Interviewer: The target is a SnoaL-like domain-containing protein from Actinomycetota: MTTSEMATVLAWHDALNAGDIDTLLRLSSDDIEIGDAHGAGQGHVALRDWAQSLGATVEAGRIYVNDGVVVVEERITSPAGESRSAASAFRVVHDHVTSVFRHDDLAAALAATELTEADLTG

The starting nanobody, numbered sequentially, is: QVQLVESGGGVVQTGDSLMLSCTVSGHISRNSLLGWFRQTPRKQREFVAAIFNVGDSKIYGNSVKGRFTVSRDNAKNMVYLRMNSLKPEDTAVYFCAVARTAFARFLSPEGYPYWGQGTQVTVSS

Predicted starting complex, target first:
């Protein structure tokens, strides 16, 4: 079990959902790369802007971990209560997130990272 | 072991469209990320767009979002960049690049170990 990577990503999600930007930045490398269907950015300024504009709650589902790569199945709920599924792929180095990309679904995220059901935690 | 050859560059006018192609030969993994960068003489390479080798996830740089489209044809081992509404600021050498893992750094040139030789795009006023 690679609890360090998993713990980092879970704390990152908790900080995001709580609007705790200071903690989110501390858990992220200075040159973190963030991407999704709407755009991409690099660094703490980009991460802060992305987090502050999100407006949604991101609940973690299944989590896959291998060698510094974490895939998290996500349920994204808008303030209006509408939900959608997605999955994010994280790279974690020394307890800091160095990249995150939100894929359209779990299958896309697993294919992009070559993680499999053998990598499922919990 | 991976070779990349860009084509389709040229001289066009402001407002024109142009499509660049990149032929990818050699073995690439299913989790590769296929990207486009551009460079002017005194600047570092700027990220333009990328597409995952499996699935349809795409990434666009802010300066080209809404104007450029990246696509791929895996049966032909081709990656494309459709450039619409071209501006003089789009003038650059355009490079195709491949990262061995889609999880590598996707906005930075350092994440891409394989590069083509580049194709010049010049947009006249």
């Amino acid at each position: 079990m690679t609890t360090s990577e998993m713990a980092t990503v879970l704390a990152w999600h908790d900080a995001l959902n709580a609007g705790d930007i200071d903690t989110l930045l501390r858990l992220s490398s200075d040159d973190i790369e963030i991407g999704d269907a709407h755009g991409a950015g690099q660094g703490h300024v980009a991460l802060r802007d992305w987090a502050q504009s999100l407006g949604a709650t991101v609940e973690a589902g299944r989590i896959y971990v291998n060698d510094g790569v974490v895939v998290v199945e996500e349920r994204i709920t808008s303030p209006a209560g509408e939900s959608r599924s997605a999955a994010s792929a994280f790279r974690v180095v020394h307890d800091h997130v160095t990249s995150v990309f939100r894929h359209d679904d779990l299958a896309a995220a697993l294919a992009a990272t070559e993680l499999t059901e053998a990598d499922l935690t919990g | 072991q991976v070779q990349l050859v860009e084509s389709g560059g040229g001289v066009v006018q402001t407002g024109d469209s142009l499509m660049l192609s990149c032929t990818v030969s050699g073995h690439i993994s299913r989790n590769s990320l296929l990207g486009w960068f551009r460079q002017t003489p005194r600047k570092q390479r700027e990220f333009v767009a990328a597409i995952f080798n499996v699935g349809d996830s795409k990434i666009y740089g802010n300066s080209v979002k809404g104007r450029f489209t990246v696509s791929r044809d895996n049966a032909k081992n081709m990656v494309y960049l459709r450039m619409n509404s071209l501006k003089p600021e789009d003038t650059a050498v355009y490079f195709c690049a491949v990262a061995r893992t889609a999880f590598a750094r996707f906005l930075s040139p350092e994440g891409y170990p394989y590069w083509g030789q580049g194709t010049q795009v010049t947009v006249s006023s």

Designer: Every structure and binding outcome here is computed rather than measured.

Interviewer: The first variant changes the nanobody's asparagine 31 to leucine, lysine 58 to threonine and phenylalanine 103 to alanine. What do the originals touch?

Designer: In CDR1, Asn31 meets target Ala112 and Glu114. CDR2's Lys58 grazes target Asp36 and Phe101, while CDR3's Phe103 rests against target Val69, Ala89, Arg91 and Thr113. The variant is predicted to bind better and becomes the working design. Leu31 makes no lasting contact and Thr58 stays marginal. Ala103 keeps Val69, and its backbone hydrogen-bonds to target Ser99. Binder Arg30 gains a salt bridge to Glu114, and binder Ser32 reaches Ala112. The loops may settle differently, but no single substitution can take the credit.

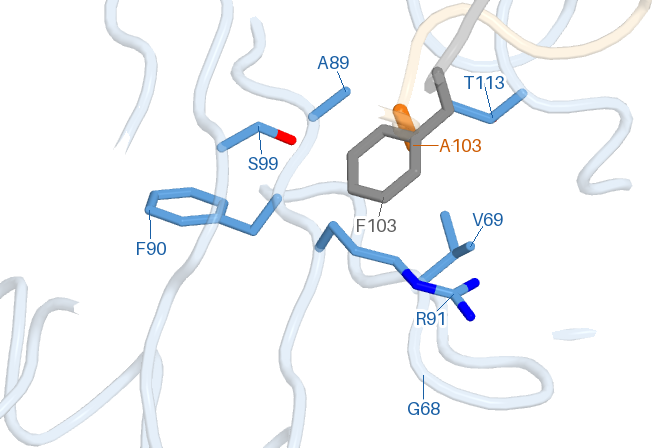
Phenylalanine 103 to alanine near target Val69, Arg91 and Ser99, with the old side chain gray, the new orange and target residues blue. In every panel, a dashed line is a polar contact in that particular model; some don't hold up in repeat predictions, and the text doesn't count them.

Interviewer: What about arginine 105 to asparagine with phenylalanine 106 to tyrosine?

Designer: Both lie in CDR3. Arg105 forms salt bridges with target Asp31 and Glu33. Phe106 nestles against target Glu33, Ile34, Gly35 and Phe101, its backbone hydrogen-bonding to Glu33. This pair badly underperforms in silico, with no reliable placement on the target. Losing the charge, adding a hydroxyl, or both could be responsible.

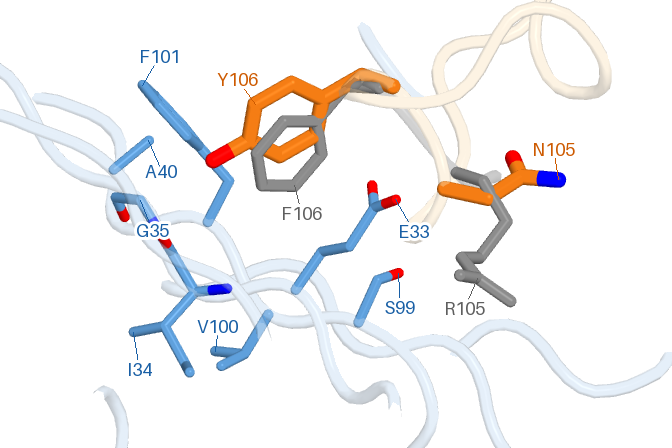
Asparagine 105 and tyrosine 106 overlaid on the earlier pose, near target Glu33, Ile34 and Phe101.

Interviewer: And phenylalanine 52 to glycine?

Designer: This CDR2 ring lies against target Phe101, His103 and Ala112. The variant is a far poorer predicted binder, and its position is uncertain. Glycine removes a broad nonpolar surface and loosens the backbone, probably leaving that patch unsupported.

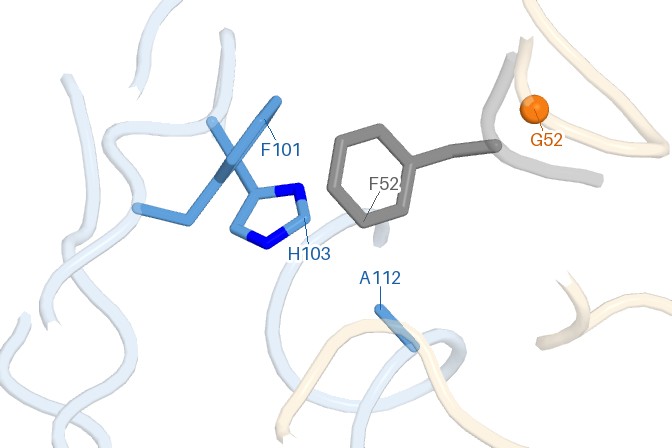
Phenylalanine 52 to glycine beside target Phe101, His103 and Ala112.

Interviewer: Suppose arginine 105 goes to histidine.

Designer: Arg105 pairs with target Asp31 and Glu33 and hydrogen-bonds to the Asp31 backbone. With histidine, the nanobody is predicted to bind worse. His105 only leans on Glu33, and binder Arg30 loses its bridge to target Glu114. Shorter and mostly neutral, histidine seems a weak substitute between acidic residues.

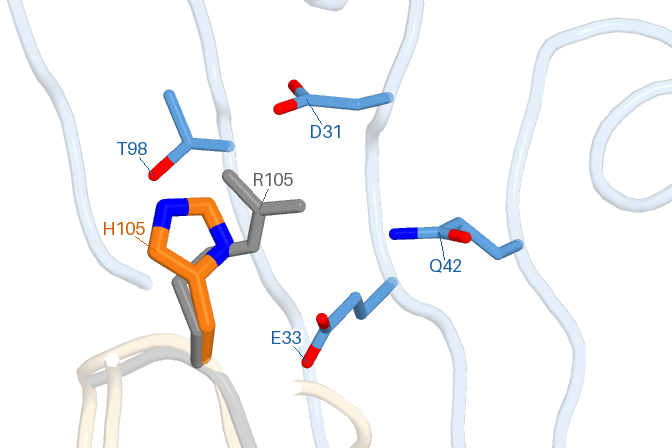
Arginine 105 to histidine near target Asp31 and Glu33.

Interviewer: How does phenylalanine 106 to asparagine fare?

Designer: The ring covers the target's strand from Glu33 to Gly35, plus Phe101. Predicted binding is much worse, and no dependable complex emerges. A small polar amide presumably cannot replace that hydrophobic cover.

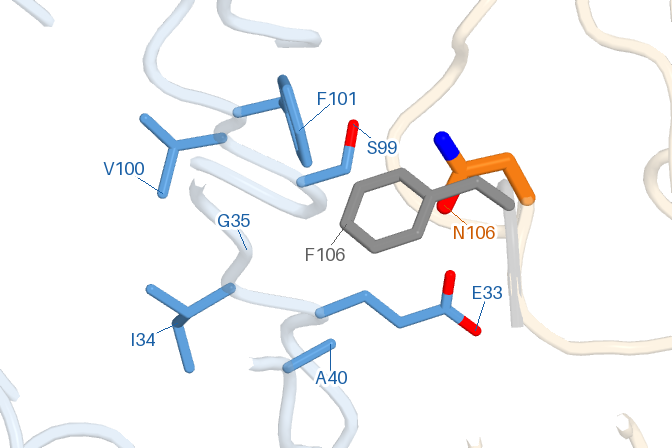
Asparagine 106 overlaid on the earlier pose, near target Ile34, Gly35 and Phe101.

Interviewer: Take isoleucine 59 to methionine, arginine 105 to asparagine and serine 108 to histidine.

Designer: CDR2's Ile59 touches target Phe101, while Arg105 and CDR3's Ser108 both bond to target Glu33. The combination is a much poorer predicted binder, without a trustworthy orientation. Disrupting the polar network around Glu33 is a plausible cause, though methionine may contribute.

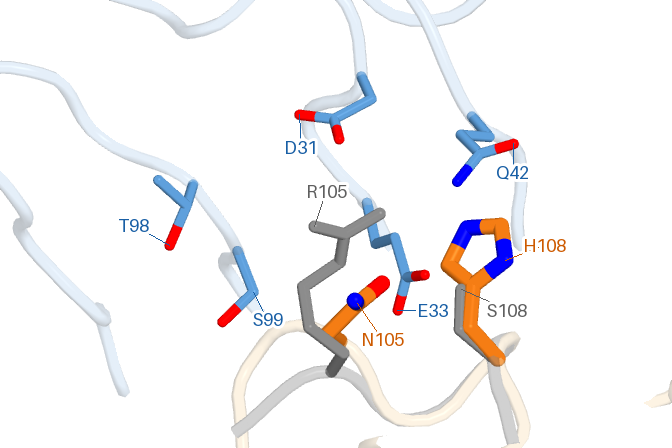
Asparagine 105 and histidine 108 overlaid on the earlier pose, near target Asp31, Glu33 and Gln42.

Interviewer: What of isoleucine 59 to phenylalanine, phenylalanine 106 to glutamate and serine 108 to isoleucine?

Designer: Ile59 and Phe106 share target Phe101, and Ser108 hydrogen-bonds to target Glu33. In silico, this variant underperforms severely and cannot be placed with confidence. Glutamate would bring negative charge beside Glu33, and isoleucine lacks serine's hydroxyl, but their effects cannot be separated.

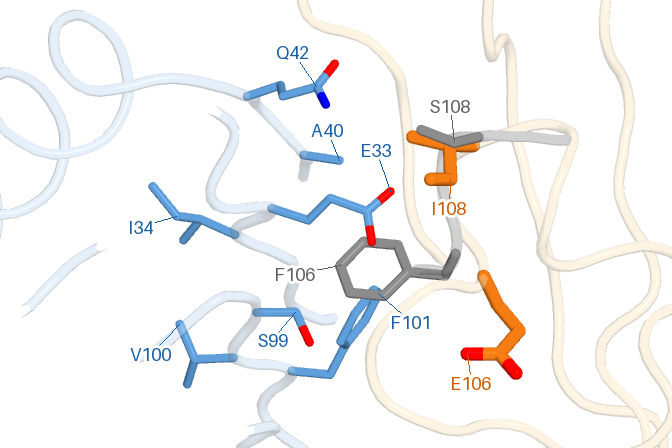
Phenylalanine 106 to glutamate and serine 108 to isoleucine near target Glu33, Gln42 and Phe101.

Interviewer: Consider phenylalanine 52 to tyrosine, threonine 101 to tyrosine and phenylalanine 106 to methionine.

Designer: Both phenylalanines contact target Phe101, while the binder's Thr101, in CDR3, brushes target Ala112 and Thr113. The variant is predicted to bind far worse, leaving its docking unresolved. Methionine preserves hydrophobicity, so shape may matter at 106, or either tyrosine may crowd the interface.

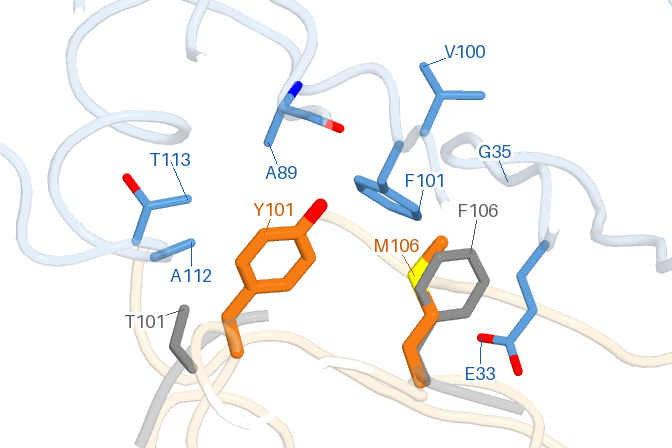
Phenylalanine 106 to methionine and threonine 101 to tyrosine near target Glu33, Phe101 and Ala112.

Interviewer: And alanine 104 to glycine?

Designer: Ala104, in CDR3, only skims target Ser99. Glycine outperforms it in silico and enters the working design. Its backbone hydrogen-bonds to Ser99, and binder Ala103 now reaches target Thr113. Dropping the methyl group probably lets the loop bend closer.

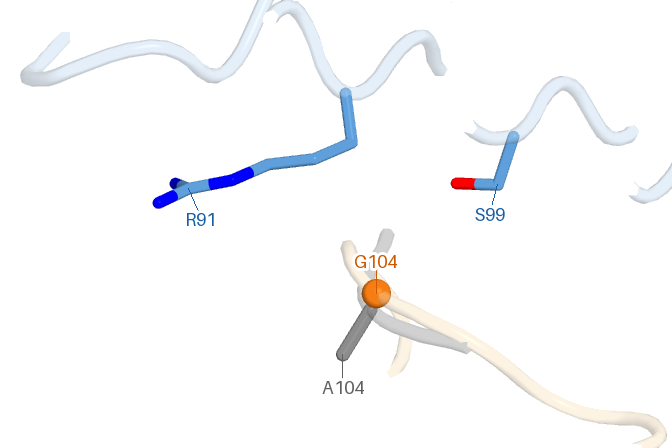
Alanine 104 to glycine beside target Arg91 and Ser99.

Interviewer: What happens with phenylalanine 52 to leucine, threonine 101 to serine and phenylalanine 106 to tyrosine?

Designer: The rings flank target Phe101, and binder Thr101 now hydrogen-bonds to the target's Ala112 backbone. The result is a far poorer predicted binder. Leu52 merely grazes target His103, and Ser101 bonds to the Thr113 backbone instead. Tyr106 keeps Phe101 and its backbone bond to Glu33 but leaves Ile34 and Gly35. Binder Arg100 gains a salt bridge to target Glu114, apparently too little to offset the thinner packing.

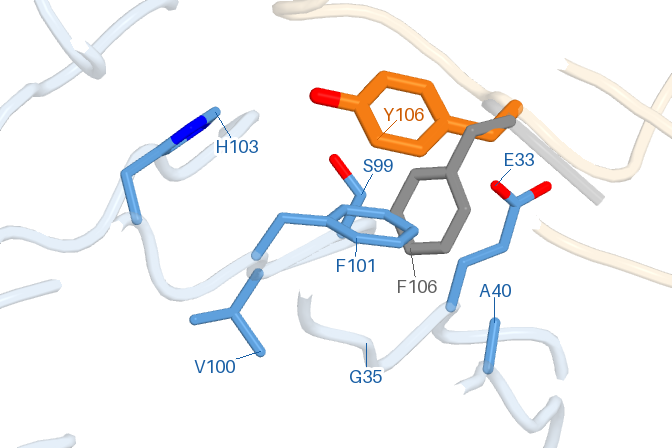
Phenylalanine 106 to tyrosine near target Glu33, Gly35 and Phe101.

Interviewer: How about leucine 107 to valine?

Designer: This CDR3 leucine touches target Glu33, Ala40 and Gly41, with a backbone hydrogen bond to Glu33. Valine is predicted to bind much worse. It holds Glu33 but loses Ala40 and Gly41, probably because it is shorter. Binder Ser57 and Lys65 gain contacts with target His103 and His38, respectively, but binder Ala102 loses its backbone bond to target Ala112, and Ala103 leaves Thr113.

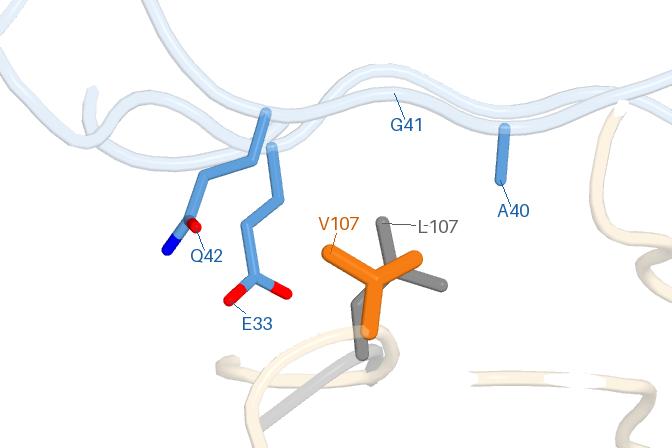
Leucine 107 to valine near target Glu33, Ala40 and Gly41.

Interviewer: And threonine 101 to leucine?

Designer: Binder Thr101 hydrogen-bonds to the target's Ala112 backbone. The leucine variant underperforms in silico. Leu101 rests on target Glu114 without that bond, binder Ala102 loses its own bond to Ala112, and Ala103 leaves target Val69. Threonine's small, hydroxyl-bearing side chain probably helps seat this stretch.

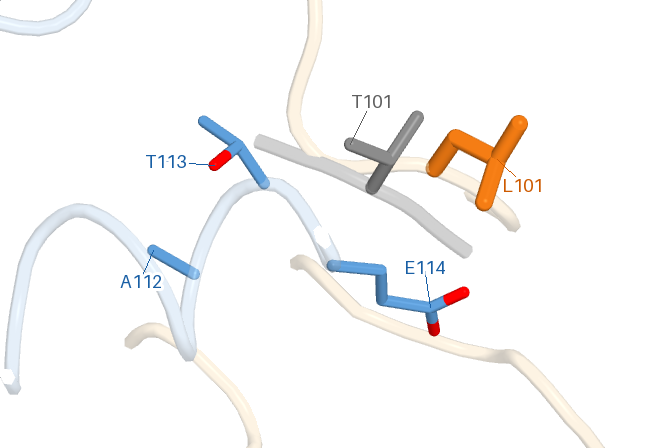
Threonine 101 to leucine beside target Ala112, Thr113 and Glu114.

Interviewer: Now phenylalanine 52 to glycine, glycine 104 to leucine and leucine 107 to tyrosine?

Designer: Phe52 covers target Phe101, His103 and Ala112, Gly104 bonds to target Ser99, and Leu107 spans target Glu33, Ala40 and Gly41. Together, the substitutions give far worse predicted binding. Gly52 has no stable contact, Leu104 forfeits the Ser99 bond, and binder Ser57 leaves Phe101. Tyr107 keeps leucine's contacts and adds target Gln42, while binder Ile59 and Tyr60 engage Ala40. Since glycine 52 is very damaging alone, tyrosine may be tolerable at 107.

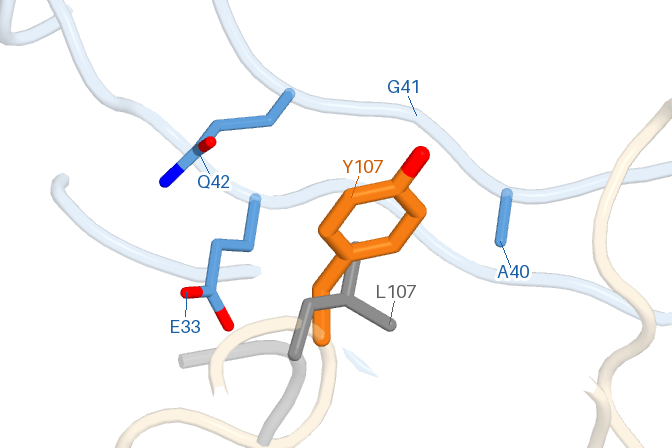
Leucine 107 to tyrosine near target Glu33, Ala40, Gly41 and Gln42.

Interviewer: What about glycine 55 to aspartate with serine 57 to threonine?

Designer: In CDR2, Gly55 has no consistent partner and Ser57 touches target Phe101. This is a better predicted binder, and it becomes the working design. Thr57 keeps Phe101 and adds target Ala37, binder Ile59 reaches target Ala40, and binder Thr101 meets target Glu114. Asp55 sits near target Asp104, a like charge that should repel it. Added packing may outweigh that, but neither substitution is tested alone.

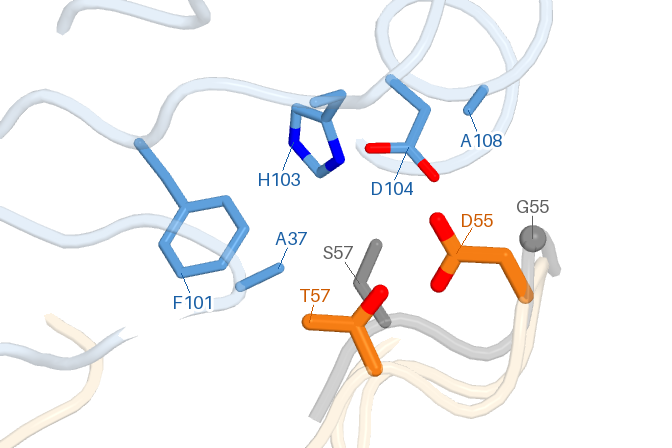
Serine 57 to threonine and glycine 55 to aspartate near target Ala37, Phe101 and Asp104.

Interviewer: And alanine 103 to serine?

Designer: Ala103 touches target Val69 and Thr113. Predicted binding is essentially unchanged, so alanine stays. Ser103 keeps only Val69, suggesting that the Thr113 contact matters little.

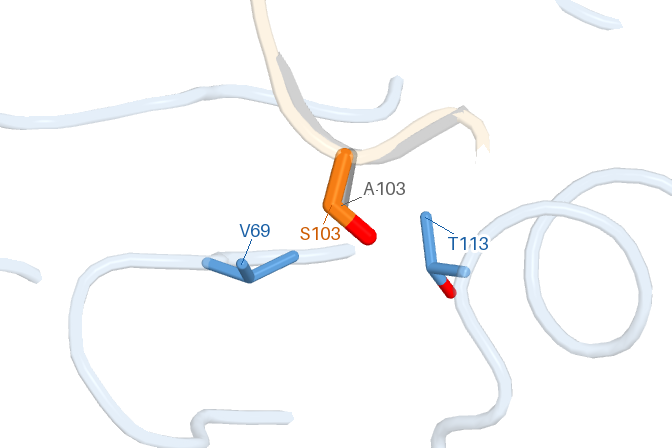
Alanine 103 to serine beside target Val69 and Thr113.

Interviewer: Which design comes out best?

Designer: The one carrying Leu31, Asp55, Thr57, Thr58, Ala103 and Gly104. It is predicted to bind far better than the start, with a confidently modelled interface: QVQLVESGGGVVQTGDSLMLSCTVSGHISRLSLLGWFRQTPRKQREFVAAIFNVDDTTIYGNSVKGRFTVSRDNAKNMVYLRMNSLKPEDTAVYFCAVARTAAGRFLSPEGYPYWGQGTQVTVSS

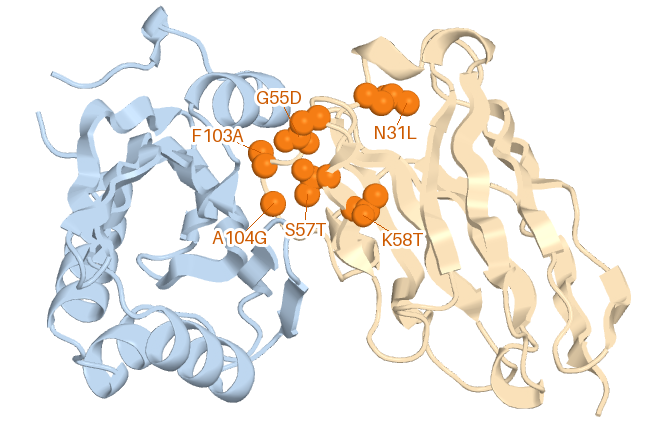
The final complex, with the target pale blue, the binder pale orange and changed side chains as orange spheres.

Interviewer: What does this target want from a binder?

Designer: The predictions favor a CDR3 gripping target Glu33 through the backbone of binder residues 106 to 108, with a long, positive Arg105 bridging Asp31 and Glu33, and Ser108 bonding to Glu33 and Gln42. They favor phenylalanines at binder positions 52 and 106 around target Phe101, supported by Thr57 and Ile59, and leucine's reach at 107 toward target Ala40 and Gly41. Earlier in CDR3, they prefer threonine at 101, accept alanine or serine at 103, and favor glycine at 104 against target Ser99. They argue against stripping the ring from 52 or 106, removing the charge at 105, shortening 107, or putting a bulky hydrophobic side chain at 101.